# Reviewing a minibinder against an HxlR family regulator

The starting design was a 63-residue minibinder, modelled with two helices and their connecting loop lying against a largely helical surface of an HxlR family transcriptional regulator from *Pontibacillus halophilus*.

Target sequence: MDATLDVVGGKWNSAILCLLKERESLRTKEIEEAFPTLSRKVLSQCLKSLENKGVIHRKIETGATVKVTYRLSKYGRSLEEVLDTLCTWGQNHMNKE

Starting binder: PSLEEKIALAREGKEFARAMIEELRELKRRGKYDPEHVEVVLSIFEDEYEYLSEKLEELERQN

The two are predicted to dock like this:
């Protein structure tokens, strides 16, 4: 299931941003559960791209286990109005085909 | 997934990115939002479009 989506990036960036806009922060596991057909490789590529643009922050908490969480950065939150429009358009576009 | 399926997925992703870029350019032209904010979001999909274009060419060469 994992490798089948290695090459798809664009629609997952939109979907991931929309999910993070609606939630304060998410663990990697929670994002995987929200998009079960999305491979870890593609998810990692999407998250890295968004982090490089400064739109999301990645936080690593170490302890008994390593926990990685993601959230919109302060800069990403300032984009909220654009993201709202994008999320509505992207959802309608994917569904209407 | 088969090579043909990878090609189809890359084409779908590329088309989605292109459509998103067109929509964002329209939003920037309308001027409702801070143009720098629109540009950052636009750059995300412009980079993705370029990446998928290169990946698609690589995949098609294997076909």
């Amino acid at each position: 299931m994992d490798a089948t989506l290695d090459v798809v990036g664009g629609k997952w960036n939109s979907a991931i941003l929309c999910l993070l806009k609606e939630r304060e922060s998410l663990r990697t596991k929670e994002i995987e559960e929200a998009f079960p057909t999305l491979s870890r490789k593609v998810l990692s590529q999407c998250l890295k791209s968004l982090e490089n643009k400064g739109v999301i922050h990645r936080k690593i908490e170490t302890g008994a286990t390593v926990k990685v969480t993601y959230r919109l950065s302060k800069y990403g939150r300032s984009l909220e109005e654009v993201l709202d429009t994008l999320c509505t358009w992207g959802q309608n576009h994917m569904n209407k085909e | 997934p088969s090579l043909e399926e990878k090609i189809a997925l890359a084409r779908e992703g590329k088309e989605f990115a292109r459509a998103m870029i067109e929509e964002l350019r329209e939003l920037k032209r309308r001027g409702k939002y801070d143009p720098e904010h629109v540009e950052v979001v636009l750059s995300i999909f412009e980079d993705e479009y370029e990446y998928l274009s290169e990946k698609l060419e690589e995949l098609e060469r294997q076909n």

All structures and binding effects described here were computed, not measured.

On binder helix 1, Phe16, Ala19, Met20 and Glu23 gathered around target Trp89, while Glu12 paired with target Lys11. Loop residue Tyr33 rested on target Glu81 and Val82. Helix 2 set Val41 against target Val82, Phe45 against Gly10, Ser14 and Leu86, and Asp47 in a salt bridge with Lys53. Every substitution below was in the binder.

## Step 1: L24F and Y33A

The predicted effect of L24F with Y33A was binding neither stronger nor weaker. Phe24 extended leucine's contact with target Leu86 to Val82 and Thr85. Ala33, however, gave up tyrosine's packing and its hydrogen bond to target Thr85, merely grazing Val82. Gain and loss may have cancelled, and the starting design remained the current lead.

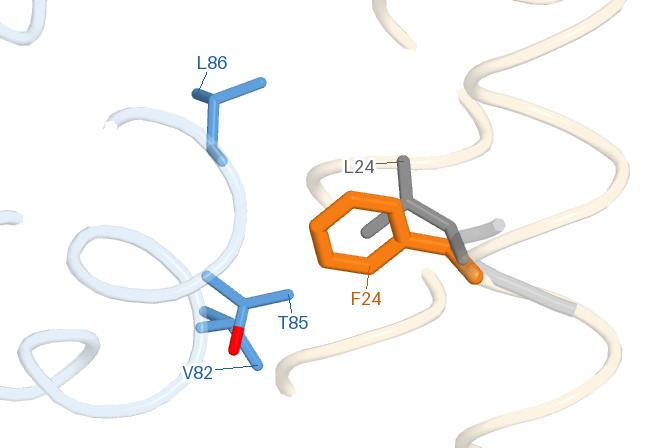
L24F beside target Val82, Thr85 and Leu86, with the old side chain gray, the new one orange and target residues blue. The close-ups each come from a single predicted structure, whose polar contacts are dashed; the discussion ignores those that don't recur across predictions.

## Step 2: A17D, H37D, F45W and L52N

In short, A17D, H37D, F45W and L52N were predicted to improve binding. Trp45 kept phenylalanine's contacts, reached target Asn13 and hydrogen-bonded to the Gly10 backbone, which a phenyl ring cannot do. Asn52 bonded to the backbone of target Val7, which leucine had only brushed. Asp37 traded histidine's bond to the target Ser78 backbone for one to Tyr75, while Asp17 hardly met the target. The new backbone bonds plausibly helped, though no substitution was isolated. All four entered the current lead.

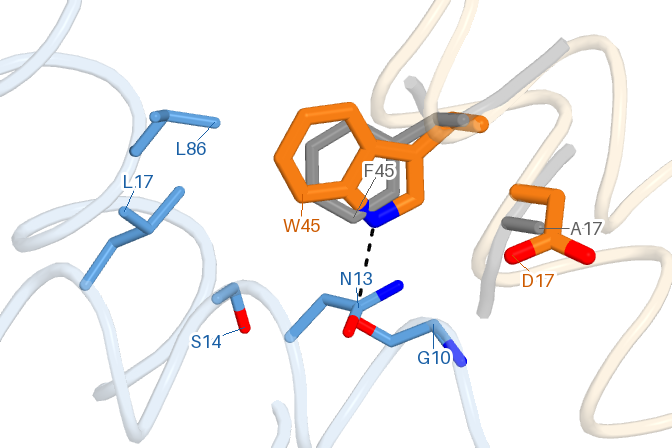
F45W and A17D with target Gly10, Asn13, Ser14, Leu17 and Leu86.

## Step 3: D47E and N52S

With D47E and N52S, predicted binding was greatly diminished. Asp47 had paired with target Lys53, and Asn52 had bonded to the Val7 backbone. Glutamate keeps the charge but lengthens the side chain, while serine shortens the reach, so either could have upset the geometry. No reliable placement emerged to check this, and the pair was dropped.

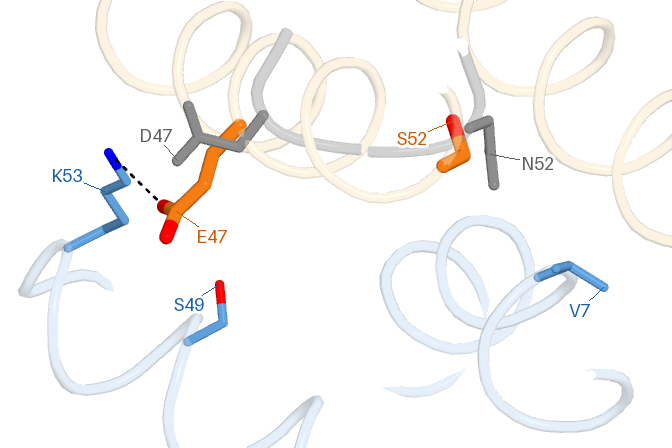
D47E and N52S with target Val7, Ser49 and Lys53.

## Step 4: L27E and E48Y

Once the binder acquired L27E and E48Y, the complex was expected to be far less stable. Leu27 had rested on target Val82, and Glu48 on Gly9. Putting charge against valine, or a bulky ring against the backbone, may have been costly, but the docking was too uncertain to tell. Neither was kept.

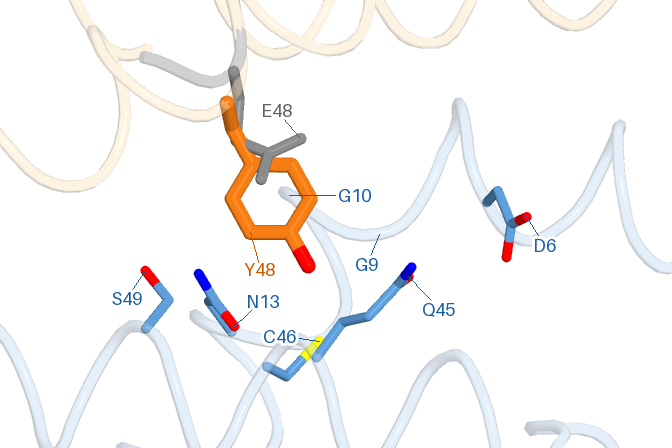
E48Y near target Asp6, Gly9, Gly10 and Asn13.

## Step 5: A10T, V40G, W45F and K55R

For A10T, V40G, W45F and K55R, predicted affinity went sharply down, leaving no dependable pose. Phe45 could not retain tryptophan's bond to target Gly10, although the starting design had accommodated phenylalanine. Gly40 removed the side chain touching target Tyr75 and may have loosened the helix. The other two altered residues beside target Val7. The current lead stood.

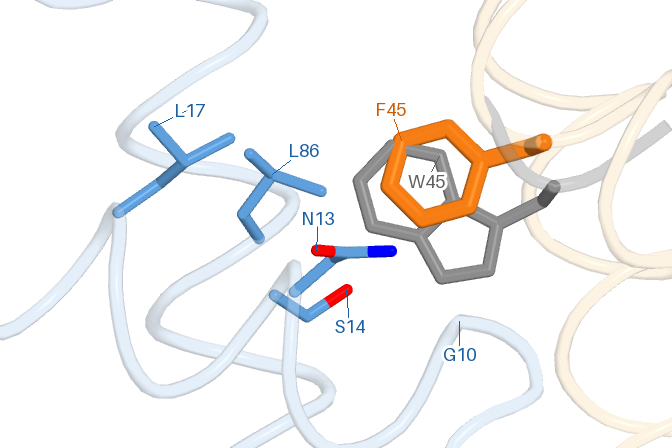
W45F with target Gly10, Asn13, Ser14, Leu17 and Leu86.

## Step 6: M20L and E23D

The predicted effect of M20L with E23D was stronger binding. Leu20 preserved methionine's contacts with target Leu86 and Trp89 using a less flexible side chain. Whereas Glu23 had lain against target Thr85 in the current lead, the shorter Asp23 met Trp89 and hydrogen-bonded to it. Binder Tyr33 also gained a bond to the target Glu80 backbone, while Asp37 lost its bond to Tyr75. A better fit around Trp89 may explain the gain, and both substitutions were carried forward.

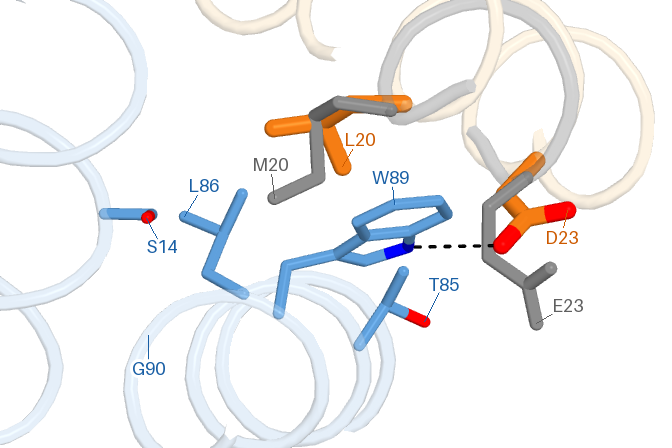
M20L and E23D with target Thr85, Leu86 and Trp89.

## Step 7: F16L and D23E

F16L with D23E came down to much worse predicted binding, and an unresolved pose. Phe16 had spanned target Gly10, Lys11 and Trp89, and Asp23 had supplied the bond to Trp89. Since earlier designs docked with Glu23, losing the aromatic ring seemed the likelier cause. Both were discarded.

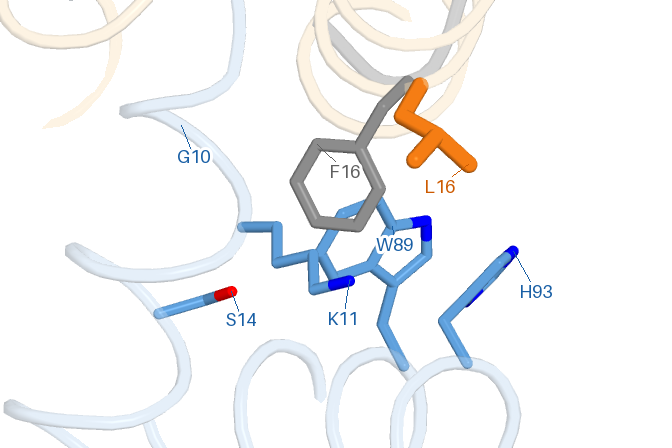
F16L with target Gly10, Lys11, Ser14 and Trp89.

## Step 8: L20R and Y51Q

The L20R and Y51Q variant had severely diminished predicted binding, without a credible docking. Arginine brought charge to leucine's nonpolar seat against target Leu86 and Trp89, probably an unfavorable exchange. Glutamine removed the ring that had contacted target Asp6 and Val7 and hydrogen-bonded to Asp6. The current lead was unchanged.

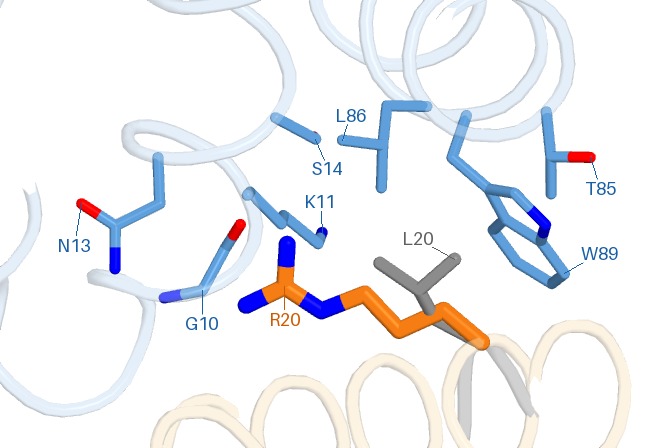
L20R, laid onto the earlier design's pose, with target Ser14, Leu86 and Trp89.

## Step 9: L20Y and E48L

Given L20Y and E48L, the complex was predicted to be much less stable, and its arrangement was unclear. Tyrosine may have been too bulky for leucine's place against target Leu86 and Trp89. Glu48 had only skimmed target Asp6, Gly9, Gly10 and Asn13, so its contacts explained little. The pair was set aside.

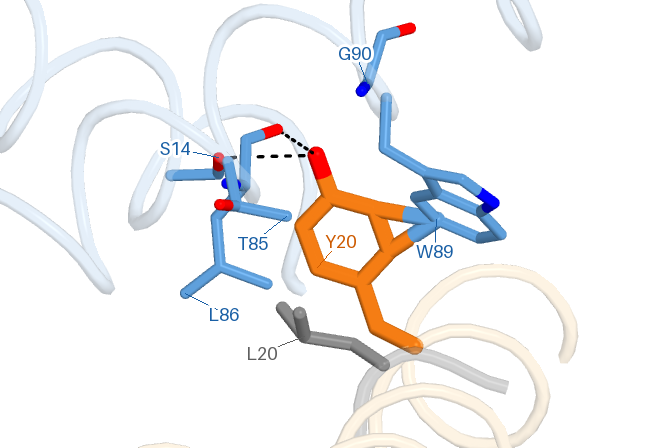
L20Y with target Thr85, Leu86 and Trp89.

## Step 10: K6M and V41I

With K6M and V41I, predicted affinity went up. Met6 touched target Thr4, as lysine had. Valine at position 41 had contacted target Tyr75 and Val82; isoleucine kept Val82, reached Val55 and Leu79, and bonded to Tyr75 through its own backbone. The extra carbon plausibly filled this hydrophobic patch better, although binder Leu24 lost touch with target Leu86. The pair joined the current lead, with the credit unseparated.

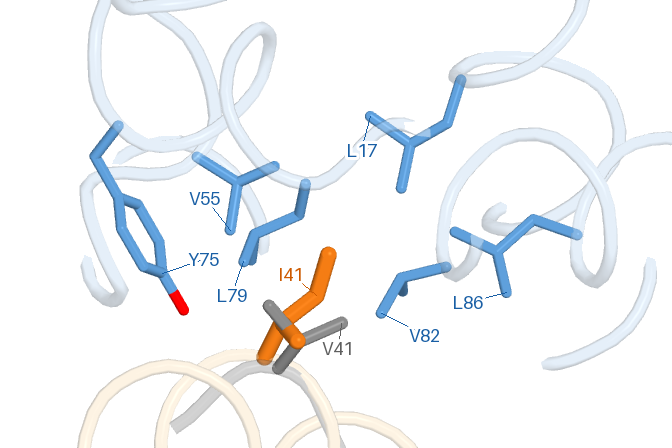
V41I with target Val55, Tyr75, Leu79 and Val82.

## Step 11: F16A and I41V

The computed effect of F16A with I41V was far weaker binding, with no trustworthy placement. Alanine stripped away the ring lying on target Gly10, Lys11 and Trp89, and valine shortened the reach toward Val55 and Leu79. Earlier leads had tolerated Val41, again casting suspicion on position 16. Neither was retained.

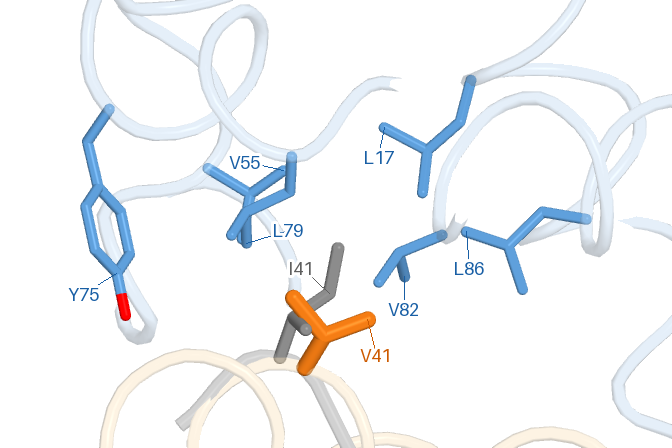
I41V with target Val55, Tyr75, Leu79 and Val82.

## Step 12: L9E and L24H

The short version for L9E and L24H was much poorer predicted binding. Leu9 had lightly brushed target Thr4, Val7 and Val8, while Leu24 sat on Val82 and Thr85. Polar replacements may have suited these largely nonpolar surroundings badly, though no firm pose was available to confirm it. The current lead stayed.

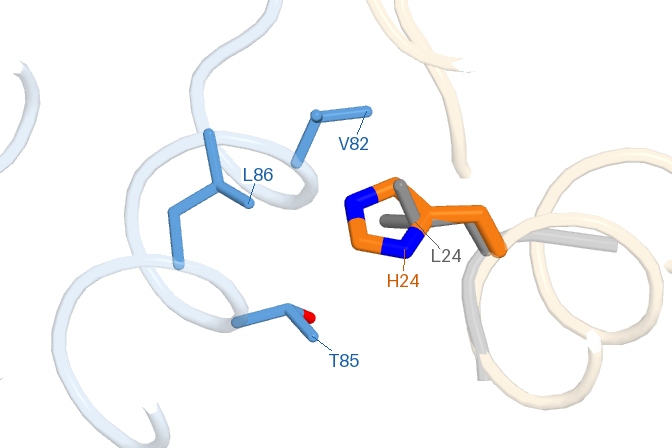
L24H, laid onto the earlier design's pose, with target Val82, Thr85 and Leu86.

## Step 13: M6H, D37V, D47E and K55H

M6H, D37V, D47E and K55H together greatly diminished modelled binding and left the docking uncertain. Histidines replaced flexible chains against target Thr4 and Val7, valine replaced aspartate beside Tyr75, and Lys53's salt-bridge partner was lengthened. D47E had now featured in two steep declines, though never alone. The set was dropped.

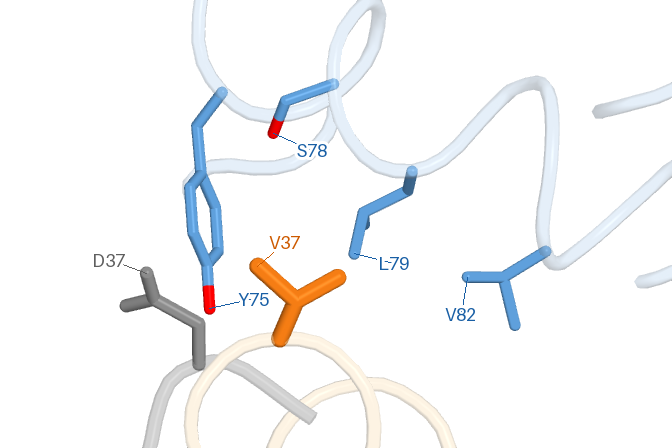
D37V with target Tyr75, Ser78, Leu79 and Val82.

## Step 14: E12R, F16Y, A19V and Y33E

A binder carrying E12R, F16Y, A19V and Y33E was expected to form a far less stable complex, and none was modelled convincingly. Arg12 put like charge in place of the salt bridge to target Lys11. Glu33 did likewise near target Glu81, where tyrosine had nestled and bonded to the backbone. Tyr16 and Val19 added bulk by target Trp89. Repulsion or crowding could have been responsible, and none was kept.

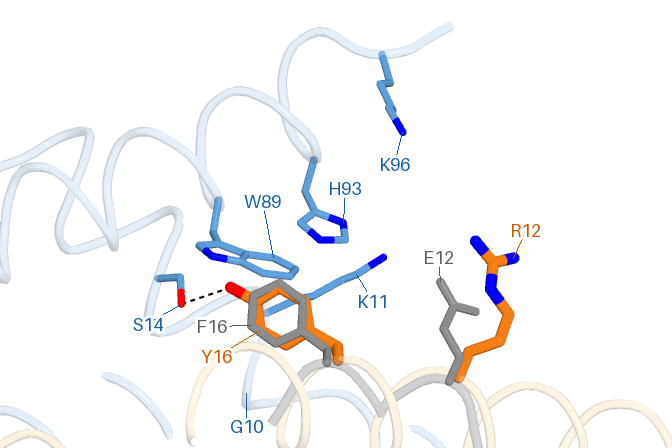
F16Y and E12R with target Gly10, Lys11, Trp89 and His93.

## Step 15: L9I, F16Y, K32Y and W45T

Predicted affinity fell steeply with L9I, F16Y, K32Y and W45T, and the pose was indeterminate. Thr45 removed the large ring spanning target Gly10, Asn13, Ser14 and Leu86, while Tyr32 removed the charge paired with target Glu81. These losses could have mattered more than the peripheral Ile9 or the hydroxyl added at position 16. The current lead held.

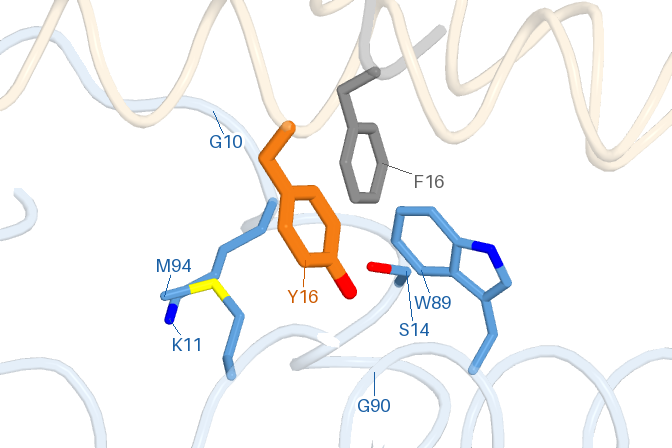
F16Y with target Gly10, Lys11, Ser14 and Trp89.

## Step 16: L20M, L24E, I41H and Y51F

The predicted effect of L20M, L24E, I41H and Y51F was much weaker binding, with no settled placement. Glu24 and His41 introduced polar groups where aliphatic chains had met target Val82, and Phe51 lacked the hydroxyl for bonding to target Asp6. Met20 had been tolerated earlier, making it a less likely cause. All four were discarded.

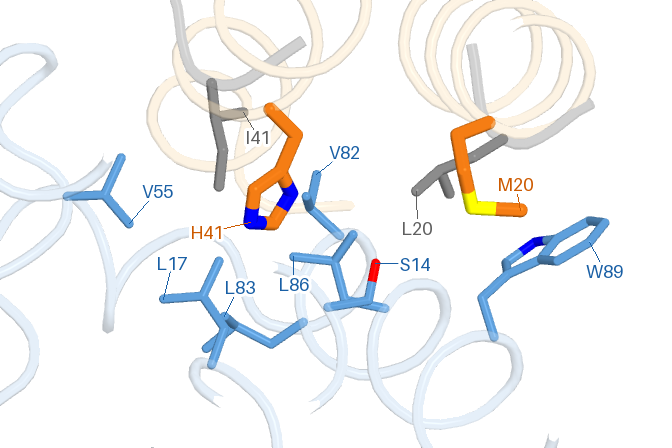
I41H and L20M, laid onto the earlier design's pose, with target Val55, Val82, Leu86 and Trp89.

## The final design and what the target wants

The best design came from step 10 and combined K6M, A17D, M20L, E23D, H37D, V41I, F45W and L52N. Its predicted binding was far better than the start's, with a confidently modelled interface.

Final binder: PSLEEMIALAREGKEFDRALIEDLRELKRRGKYDPEDVEVILSIWEDEYEYNSEKLEELERQN

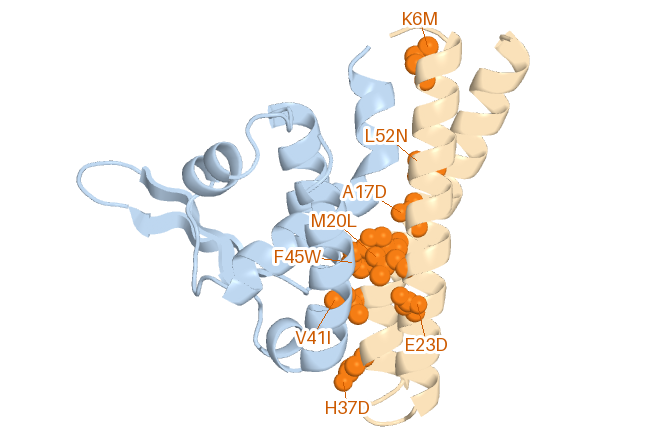
The final complex, with the target pale blue, the binder pale orange and side chains differing from the start as orange spheres.

The predictions favored a hydrophobic center: binder Phe16 and Leu20 against target Trp89, Leu24 and Ile41 against Val82, and Trp45 covering Leu86 while bonding to the Gly10 backbone. Around it they favored hydrogen bonds from binder Asp23, Tyr33, Tyr51 and Asn52 to target Trp89, the Glu80 and Glu81 backbone, Asp6 and the Val7 backbone, respectively. Complementary charges lined the rim, with binder Glu12, Lys32 and Asp47 facing target Lys11, Glu81 and Lys53.

They disfavored variants that shrank the rings at binder positions 16 or 45, put charged or strongly polar groups at 20, 24, 27 or 41, or disturbed the salt bridges. Even the modest F16Y and D47E appeared only in poorly predicted designs. Because substitutions always came in groups, these preferences remain inferences about individual positions.